The target is the YlqD protein from Halobacillus: MVPKSDFVPHTYISFHVKGRGLTFPFFTIQRKNEKGGSWMQIIRKIPVKQVLTETSRELLIERFEKQSSQLDQECRQLAFEQKKLERKPGMSKQEVEKRFSKEISRRKEQMRWITGQLSQLSILPDHSELEIDEVEAILTVEEGDDWKTAVTEQQIIIKDGKVIRAR

The starting minibinder is: SEEFERKAQELIDKSLESDTAEEGLKYIIKVLKEMISYVPKSNPVYPFVKQNLKDAKIVQNEKDPIEKEILTAQLKIGAKKLFEAIIQ

The predicted pose of the binder on its target:
């Protein structure tokens, strides 16, 4: 462990099921819906919010700025790799552009979300709850379950590294 | 140490300069193995290095050439991020 409180955030690399999601490096994302018999498993996205204090606000700003810079670097690297692939014989330039553009756009969308969070960090008072991440939970749905209870929104609230609310 | 940093940086550079996904993945796998040898299991980065190595081996078997190139590009980025996190 590094002696400073400068804990290295998780480097997130995953194969997402096609769909939309915004992910931060605090968690490993698992993707799958399972179906079987009279039950199935679904994936539910749960927001993670952090209570703002002077210390956590400073740490979040630093983290978000670093994440935005890294996403920008990823966009530039993906654009470079796209151009290399477009030059290869037998490759559909149109299909390459489409599939790389999708990946680049996903990252730009994440950067826009980060810009929004940084704006909120500058105006929200201390003790506010700011969404900082999203996690996926695997839920088992069986015949007979109360559907309203199964779909009730949940959230995780953290303060000073501890979960203070999980409902 | 200094020897790990030099060797890992060289492998990352070779992966970025590679002309094919197959070549790039070979260098990515090499550098991830170097990271596994260097980073203690108690380091929070260690599980991510292990997962990236597993992913790189999966991508080696990808049949769709466009998807393979995209996933390889993502692994190059990931290896660079992991390296930077290790040496801070």
């Amino acid at each position: 462990m590094v002696p400073k409180s400068d804990f290295v955030p998780h480097t997130y690399i995953s194969f997402h099921v096609k769909g939309r999601g915004l992910t931060f490096p605090f968690f490993t994302i698992q993707r799958k819906n399972e179906k079987g018999g009279s039950w199935m498993q679904i994936i539910r996205k749960i927001p993670v919010k952090q209570v703002l204090t002077e210390t956590s606000r400073e740490l979040l700003i630093e983290r978000f700025e670093k994440q935005s810079s890294q996403l920008d670097q990823e966009c530039r690297q993906l654009a470079f790799e796209q151009k290399k692939l477009e030059r290869k014989p037998g490759m559909s330039k149109q299909e390459v552009e489409k599939r790389f553009s999708k990946e680049i756009s996903r990252r730009k969308e994440q950067m826009r979300w980060i810009t929004g969070q940084l704006s909120q960090l500058s105006i929200l008072p201390d003790h506010s709850e700011l969404e900082i991440d999203e996690v996926e939970a695997i839920l088992t749905v069986e015949e007979g379950d109360d559907w309203k209870t199964a779909v009730t929104e949940q959230q995780i609230i953290i303060k000073d590294g501890k979960v203070i609310r999980a409902r | 140490s200094e020897e790990f940093e030099r060797k890992a940086q060289e492998l990352i550079d070779k992966s970025l300069e590679s002309d094919t996904a197959e070549e790039g993945l070979k260098y990515i796998i090499k550098v991830l193995k170097e990271m596994i040898s260097y980073v203690p299991k108690s380091n929070p980065v260690y599980p991510f290095v292990k997962q990236n190595l597993k992913d790189a081996k999966i991508v080696q078997n990808e049949k769709d050439p466009i998807e393979k190139e995209i996933l390889t590009a993502q692994l190059k980025i990931g290896a660079k991020k992991l390296f930077e996190a290790i040496i801070q």

Every structure and binding outcome described here is a computational prediction, not a measurement.

Is the binder mutation Ile77Arg expected to be affinity-enhancing or affinity-reducing?

Expected to be strongly reducing, so the starting design remains the incumbent. Ile77, on binder helix 4, rests against the target's Glu74 and Gln77, whereas the arginine mutant cannot be placed reliably on the target. Although arginine might pair with that glutamate, the site seems to prefer a compact, nonpolar side chain.

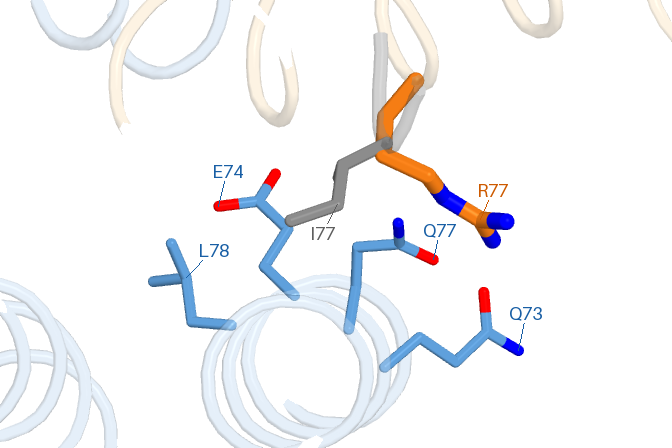
Ile77Arg, with the old side chain gray, the new one orange and target residues Gln73, Glu74, Gln77 and Leu78 blue. Dashes in these pictures mark polar contacts in a single prediction; the text counts only contacts that most of the models share.

Would the Asn52Gln mutant outcompete the incumbent for the target?

Plausibly not; they look evenly matched in the predictions, and the mutation is dropped. Asn52, on binder helix 3, only grazes target Ile13. The longer glutamine reaches target Thr23, and the binder shifts so that its Lys81 meets target Pro25, with no evident benefit.

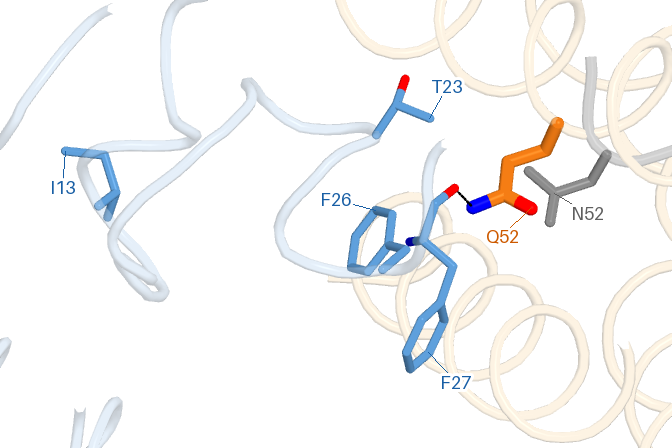
Asn52Gln beside target Ile13, Thr23, Phe26 and Phe27.

Does Glu69Phe favour binding or disfavour it?

It is predicted to favour it greatly, and this mutant becomes the incumbent. Glu69, on binder helix 4, touches target Leu85 and forms a salt bridge with target Lys88. Phenylalanine gives up that bridge but settles against the target's Glu81, Lys84, Leu85 and Phe100. Covering the two nonpolar residues and the carbon stems of the charged ones probably outweighs both the bridge and a lost hydrogen bond from binder Gln74 to target Glu103.

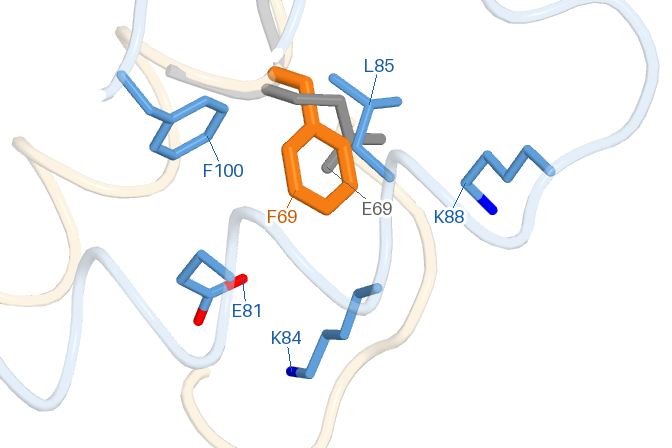
Glu69Phe among target Glu81, Lys84, Leu85, Lys88 and Phe100.

Is Leu16Gly expected to enhance affinity or reduce it?

Expected to do neither, so leucine stays. This residue on binder helix 1 makes a backbone hydrogen bond to target Lys84, and glycine preserves it, which may be why removing the side chain matters so little.

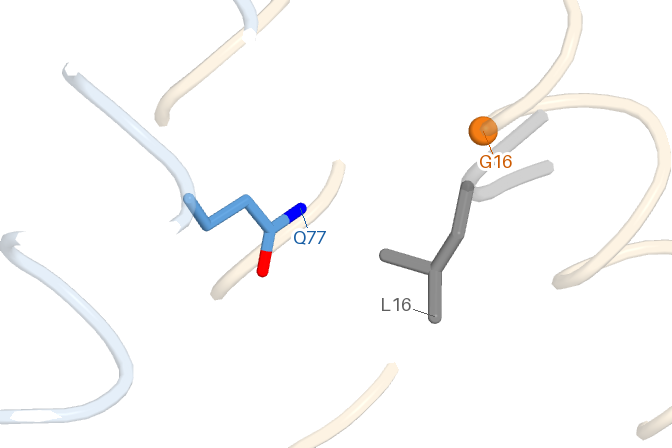
Leu16Gly with target Gln77.

Would the Lys76His mutant outcompete the incumbent?

No, it is predicted to lose by a wide margin. Lys76, on binder helix 4, lies against target Glu81 and forms a salt bridge with it, despite the nearby positive charge of target Lys84. Histidine, shorter and mostly uncharged, instead hydrogen-bonds to target Gln77. The binder moves and its Gln74 regains the hydrogen bond to target Glu103, but these bonds appear to be poor substitutes for the charge pair.

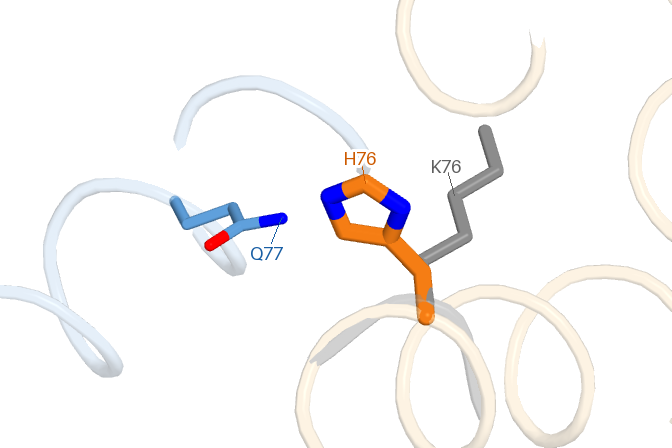
Lys76His near target Gln77, with the old binder laid onto the new pose.

Does Gln88His favour binding or disfavour it?

Neither, the prediction suggests, and the incumbent stands. Gln88, the binder's last residue, just brushes target Lys4, and histidine finds no lasting partner. A shift brings binder Pro65 against target Met91, apparently to little effect.

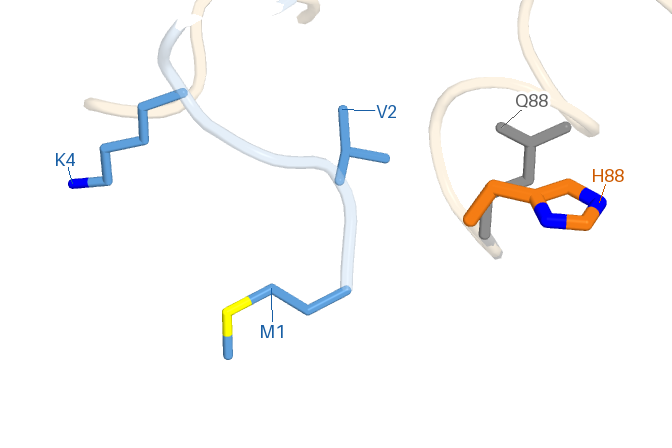
Gln88His with target Met1, Val2 and Lys4.

Are Ile66Tyr, Phe69Asp and Leu75Phe together expected to be affinity-enhancing or affinity-reducing?

Expected to be reducing, so none is kept. All lie on binder helix 4, and the pose changes. Tyrosine retains isoleucine's contacts with target Glu95, Val96 and Arg99, exchanges target Leu85 for Met91, and hydrogen-bonds to the backbone of target Ser92. Aspartate touches target Leu85 and bridges to target Lys88 but loses the ring's other contacts, while position 75 has no steady partner either way. Removing the ring at 69 is a likely cause, though this mutant does not isolate it.

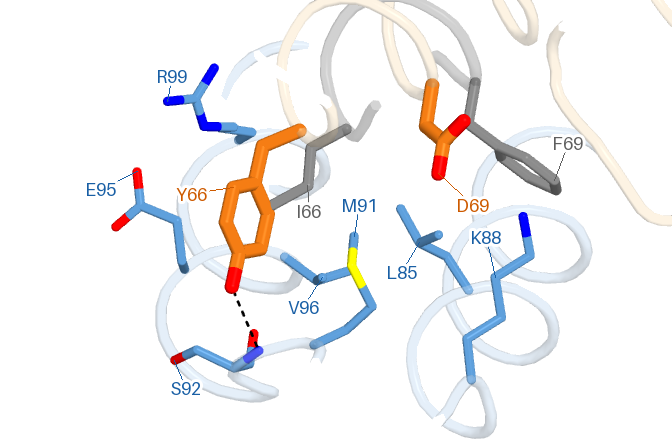
Ile66Tyr and Phe69Asp with target Leu85, Lys88, Met91, Ser92, Glu95, Val96 and Arg99.

Would a mutant carrying Ser37Lys, Leu75Met and Gly78Ala outcompete the incumbent?

Plausibly not; the two are modelled as about equal, and the incumbent stays. Binder positions 37, on helix 2, and 75, on helix 4, make no consistent contact before or after, and alanine at 78 loses only glycine's faint touch on target Ile13. The binder shifts and its Lys81 leaves target Tyr12, seemingly at little cost.

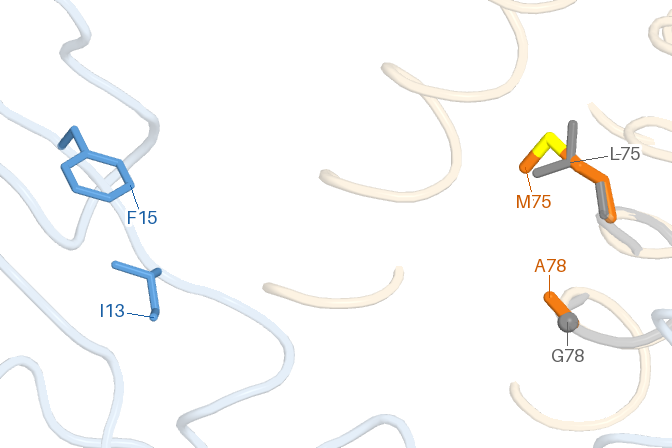
Leu75Met and Gly78Ala with target Ile13 and Phe15.

Do Ala21Leu, Glu67Asp and Phe69Lys together favour binding or disfavour it?

They are predicted to disfavour it heavily and are discarded. In the incumbent, Ala21 on helix 2 has no steady target contact, Glu67 skims target Lys18 and Arg99, and Phe69 covers the patch around target Leu85. The mutant yields no trustworthy complex, so new contacts cannot be read. Swapping the ring for a positive charge near target Lys84 and Lys88 could be responsible, but the other mutations may contribute.

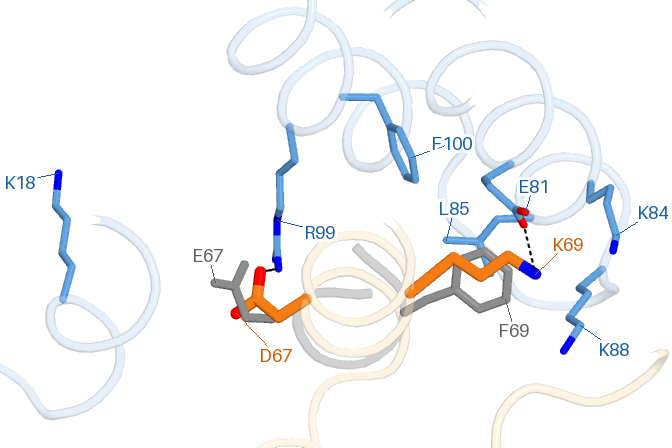
Phe69Lys and Glu67Asp with target Lys18, Glu81, Lys84, Leu85, Lys88, Arg99 and Phe100.

Is Gln88Ser expected to raise affinity or lower it?

Expected to do neither, and glutamine is retained. Serine loses the marginal contact with target Lys4, and binder Lys81 parts from target Tyr12 as the pose adjusts. With histidine also making no real difference, the binder's terminal side chain looks unimportant.

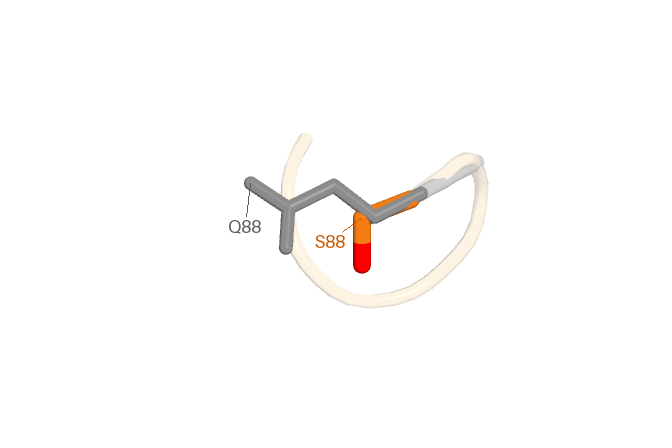
Gln88Ser, with the old binder laid onto the new pose and no target residue close enough to draw.

Would a mutant with Ile66Val, Phe69Trp and Glu84Val outcompete the incumbent?

Plausibly not; their predicted binding is similar, so nothing is carried forward. Valine at binder position 66 keeps isoleucine's contacts with target Leu85, Glu95, Val96 and Arg99. Tryptophan lies against the target's Lys84, Leu85, Lys88 and Phe100 and hydrogen-bonds to both the backbone and side chain of its Glu81. Glu84Val removes only a glancing contact with target Gln70. Either aromatic ring appears to suit position 69.

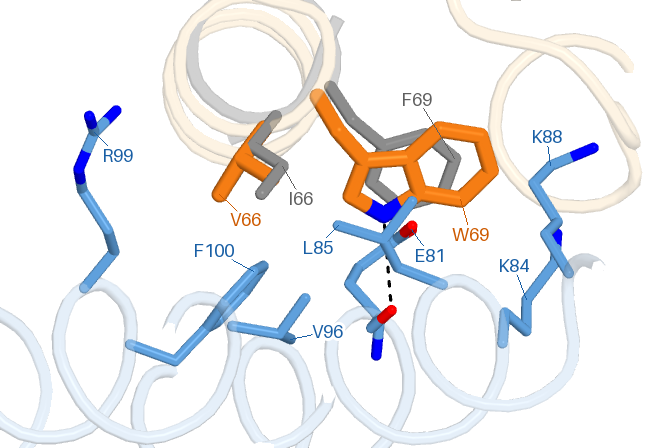
Phe69Trp and Ile66Val with target Glu81, Lys84, Leu85, Lys88, Val96, Arg99 and Phe100.

Does combining Leu16Tyr, Glu67Asp and Phe69Lys favour binding or disfavour it?

It strongly disfavours it in the prediction, and the incumbent holds. Tyrosine trades the backbone bond to target Lys84 for contact with target Gln77. Aspartate forms salt bridges with target Arg20 and Arg99, where glutamate was scarcely engaged, and lysine bridges to target Glu81 while keeping most of the ring's neighbours. Elsewhere, binder Asp55 and Ile66 gain contacts, but binder Asp19 loses its backbone bond to target Lys88, and binder Lys76 and Ile77 lose packing against target Glu81 and Leu78, respectively. The new charge pairs seem unable to replace the ring and these contacts, although Glu67Asp accompanies Phe69Lys both times, so their effects cannot be separated.

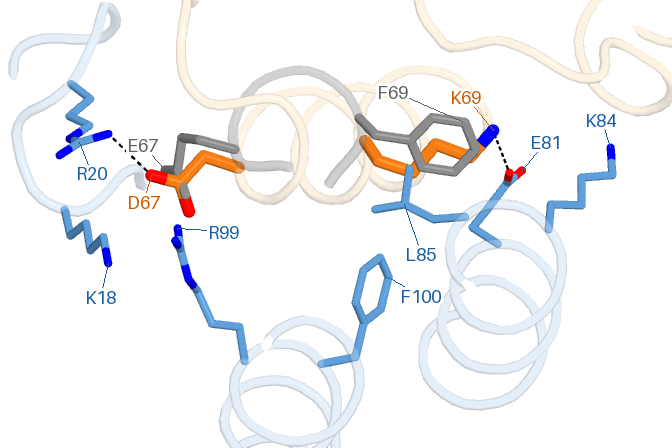
Phe69Lys and Glu67Asp with target Lys18, Arg20, Glu81, Lys84, Leu85, Arg99 and Phe100.

Are Asp19Glu, Glu84Tyr and Ala85Glu expected to be affinity-enhancing or affinity-reducing?

Expected to be neither, so they are set aside. Despite a shift in pose, binder loop residue 19 keeps its hydrogen bond to target Lys88, presumably because it uses the backbone. On binder helix 4, positions 84 and 85 have little or no contact beforehand, and neither new side chain engages the target.

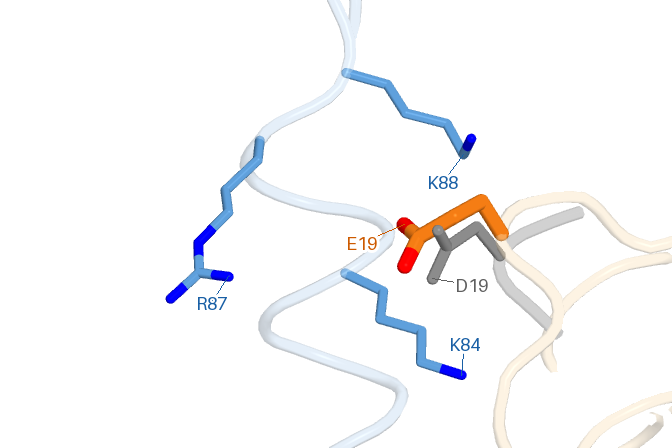
Asp19Glu beside target Lys84, Arg87 and Lys88.

Would a mutant combining Leu75Met, Ile77Lys and Glu84Gln outcompete the incumbent?

No, it is predicted to lose badly, with no dependable placement on the target. In the incumbent, Leu75 and Glu84 are peripheral at most, while Ile77 nestles against target Glu74, Gln77 and Leu78. Ile77Lys is the likeliest cause, since arginine, another long positive side chain, has the same effect there on its own.

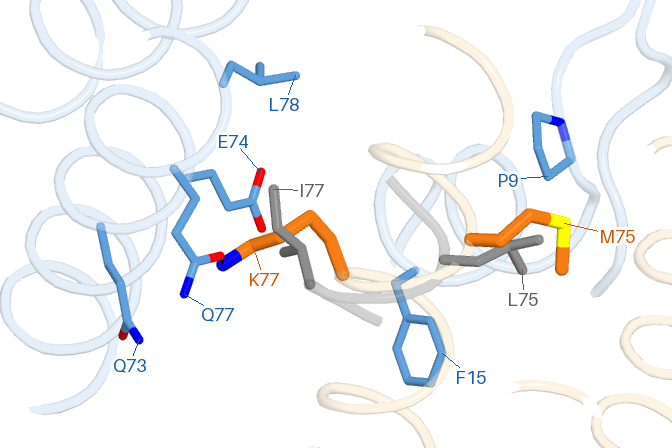
Ile77Lys and Leu75Met with target Pro9, Phe15, Gln73, Glu74, Gln77 and Leu78.

Do Val45Phe, Ile70Gln and Gln74Glu together favour binding or disfavour it?

They are predicted to favour it, and all three pass into the new incumbent. On binder helix 4, Gln74 simply rests against target Glu103, whereas glutamate forms a salt bridge with target Arg107 and touches target Phe27, though it sits near the like charge of Glu103. Binder Ile70 contacts target Arg99, Phe100 and Glu103, of which glutamine keeps only Phe100. Position 45, on helix 3, has no steady partner in either form. The binder also shifts, its Lys81 leaving target Tyr12 and settling against target Glu74. The new salt bridge is a plausible source of the gain, but no mutation here is tested alone.

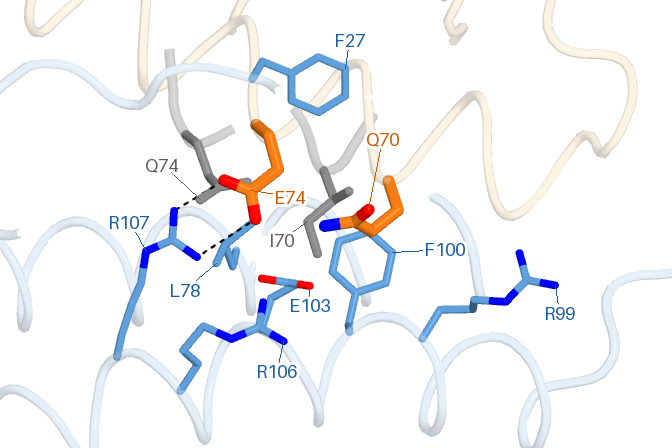
Gln74Glu and Ile70Gln with target Phe27, Leu78, Arg99, Phe100, Glu103, Arg106 and Arg107.

Is Asp55Tyr expected to enhance affinity or reduce it?

Expected to do neither, so aspartate remains. Asp55, on binder helix 3, lightly touches target Thr28 and Ile29, and tyrosine finds no stable contact despite its size. The pose moves and binder Lys81 loses its packing against target Glu74, without an evident penalty.

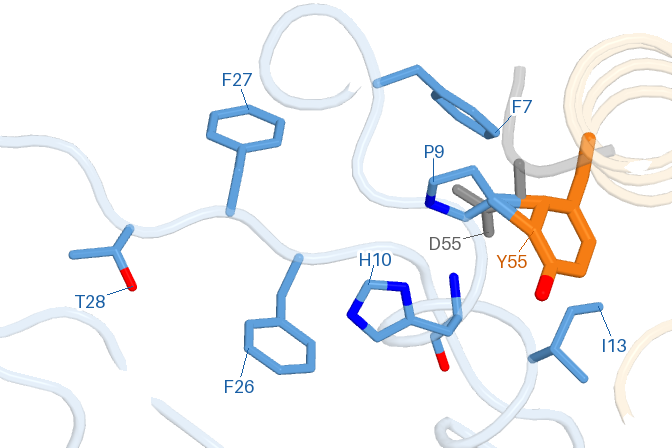
Asp55Tyr with target Phe7, Pro9, His10, Ile13, Phe26, Phe27 and Thr28.

Would the Phe45Ile mutant outcompete the incumbent?

Plausibly not; they are computed to be evenly matched, and phenylalanine stays. Neither side chain holds a contact with the target, though the binder again shifts and loosens its Lys81 from target Glu74. The incumbent's advantage therefore seems not to require a ring at position 45.

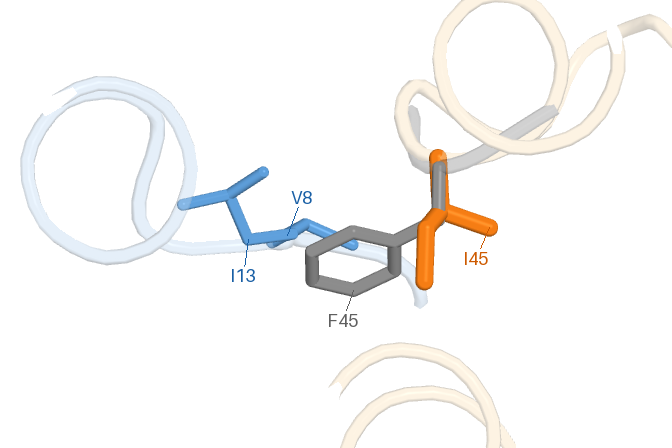
Phe45Ile with target Val8 and Ile13, the old binder laid onto the new pose.

Does Phe48Leu favour binding or disfavour it?

Neither, it seems from the prediction, and the incumbent is unchanged. Phe48, on binder helix 3, leans on target Phe26. Leucine loses that contact, and in the altered pose binder Lys81 no longer lies snugly against target Glu74. The pairing of the two rings appears dispensable.

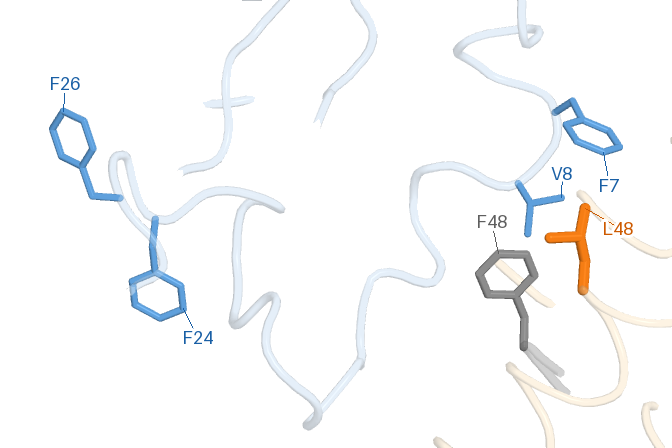
Phe48Leu with target Phe7, Val8, Phe24 and Phe26.

Which design comes out best overall?

The one carrying Val45Phe, Glu69Phe, Ile70Gln and Gln74Glu, which has a confidently modelled interface and is predicted to bind far better than the start. Its sequence is: SEEFERKAQELIDKSLESDTAEEGLKYIIKVLKEMISYVPKSNPFYPFVKQNLKDAKIVQNEKDPIEKFQLTAELKIGAKKLFEAIIQ

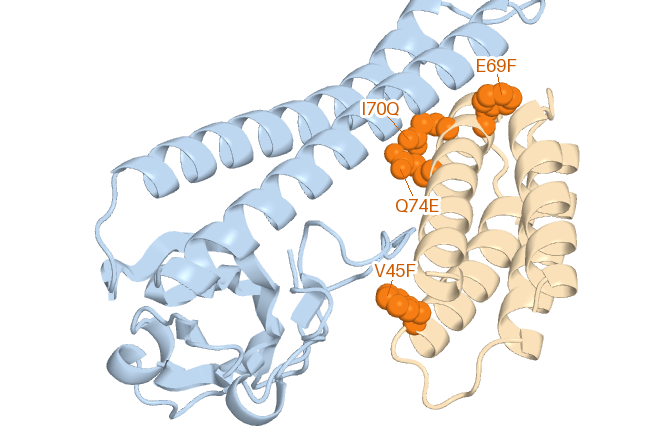
The whole final complex, with the target pale blue, the binder pale orange and the side chains that differ from the start as orange spheres.

What does this target want from a binder?

The predictions favour an interface carried by binder helix 4. The clearest preferences are an aromatic ring at position 69, over target Leu85 and its neighbours; a nonpolar side chain such as isoleucine at 77, against target Glu74, Gln77 and Leu78; and lysine at 76, paired with target Glu81. Glutamate at binder position 74, facing target Arg107, is favoured as part of a set with glutamine at 70 and a change at 45.

In support, the models place a branched nonpolar residue at binder position 66 against target Val96, salt bridges from binder Glu67 and Lys81 to target Arg99 and Glu74, respectively, and backbone hydrogen bonds from binder residues 16, 18 and 19 to the target's Lys84 and Lys88.

The predictions are largely indifferent to the substitutions tried singly on helix 3 and at the binder's end. They argue against a long positive side chain at 77, histidine in place of lysine at 76, and a charged residue in place of the ring at 69, even when it offers a salt bridge.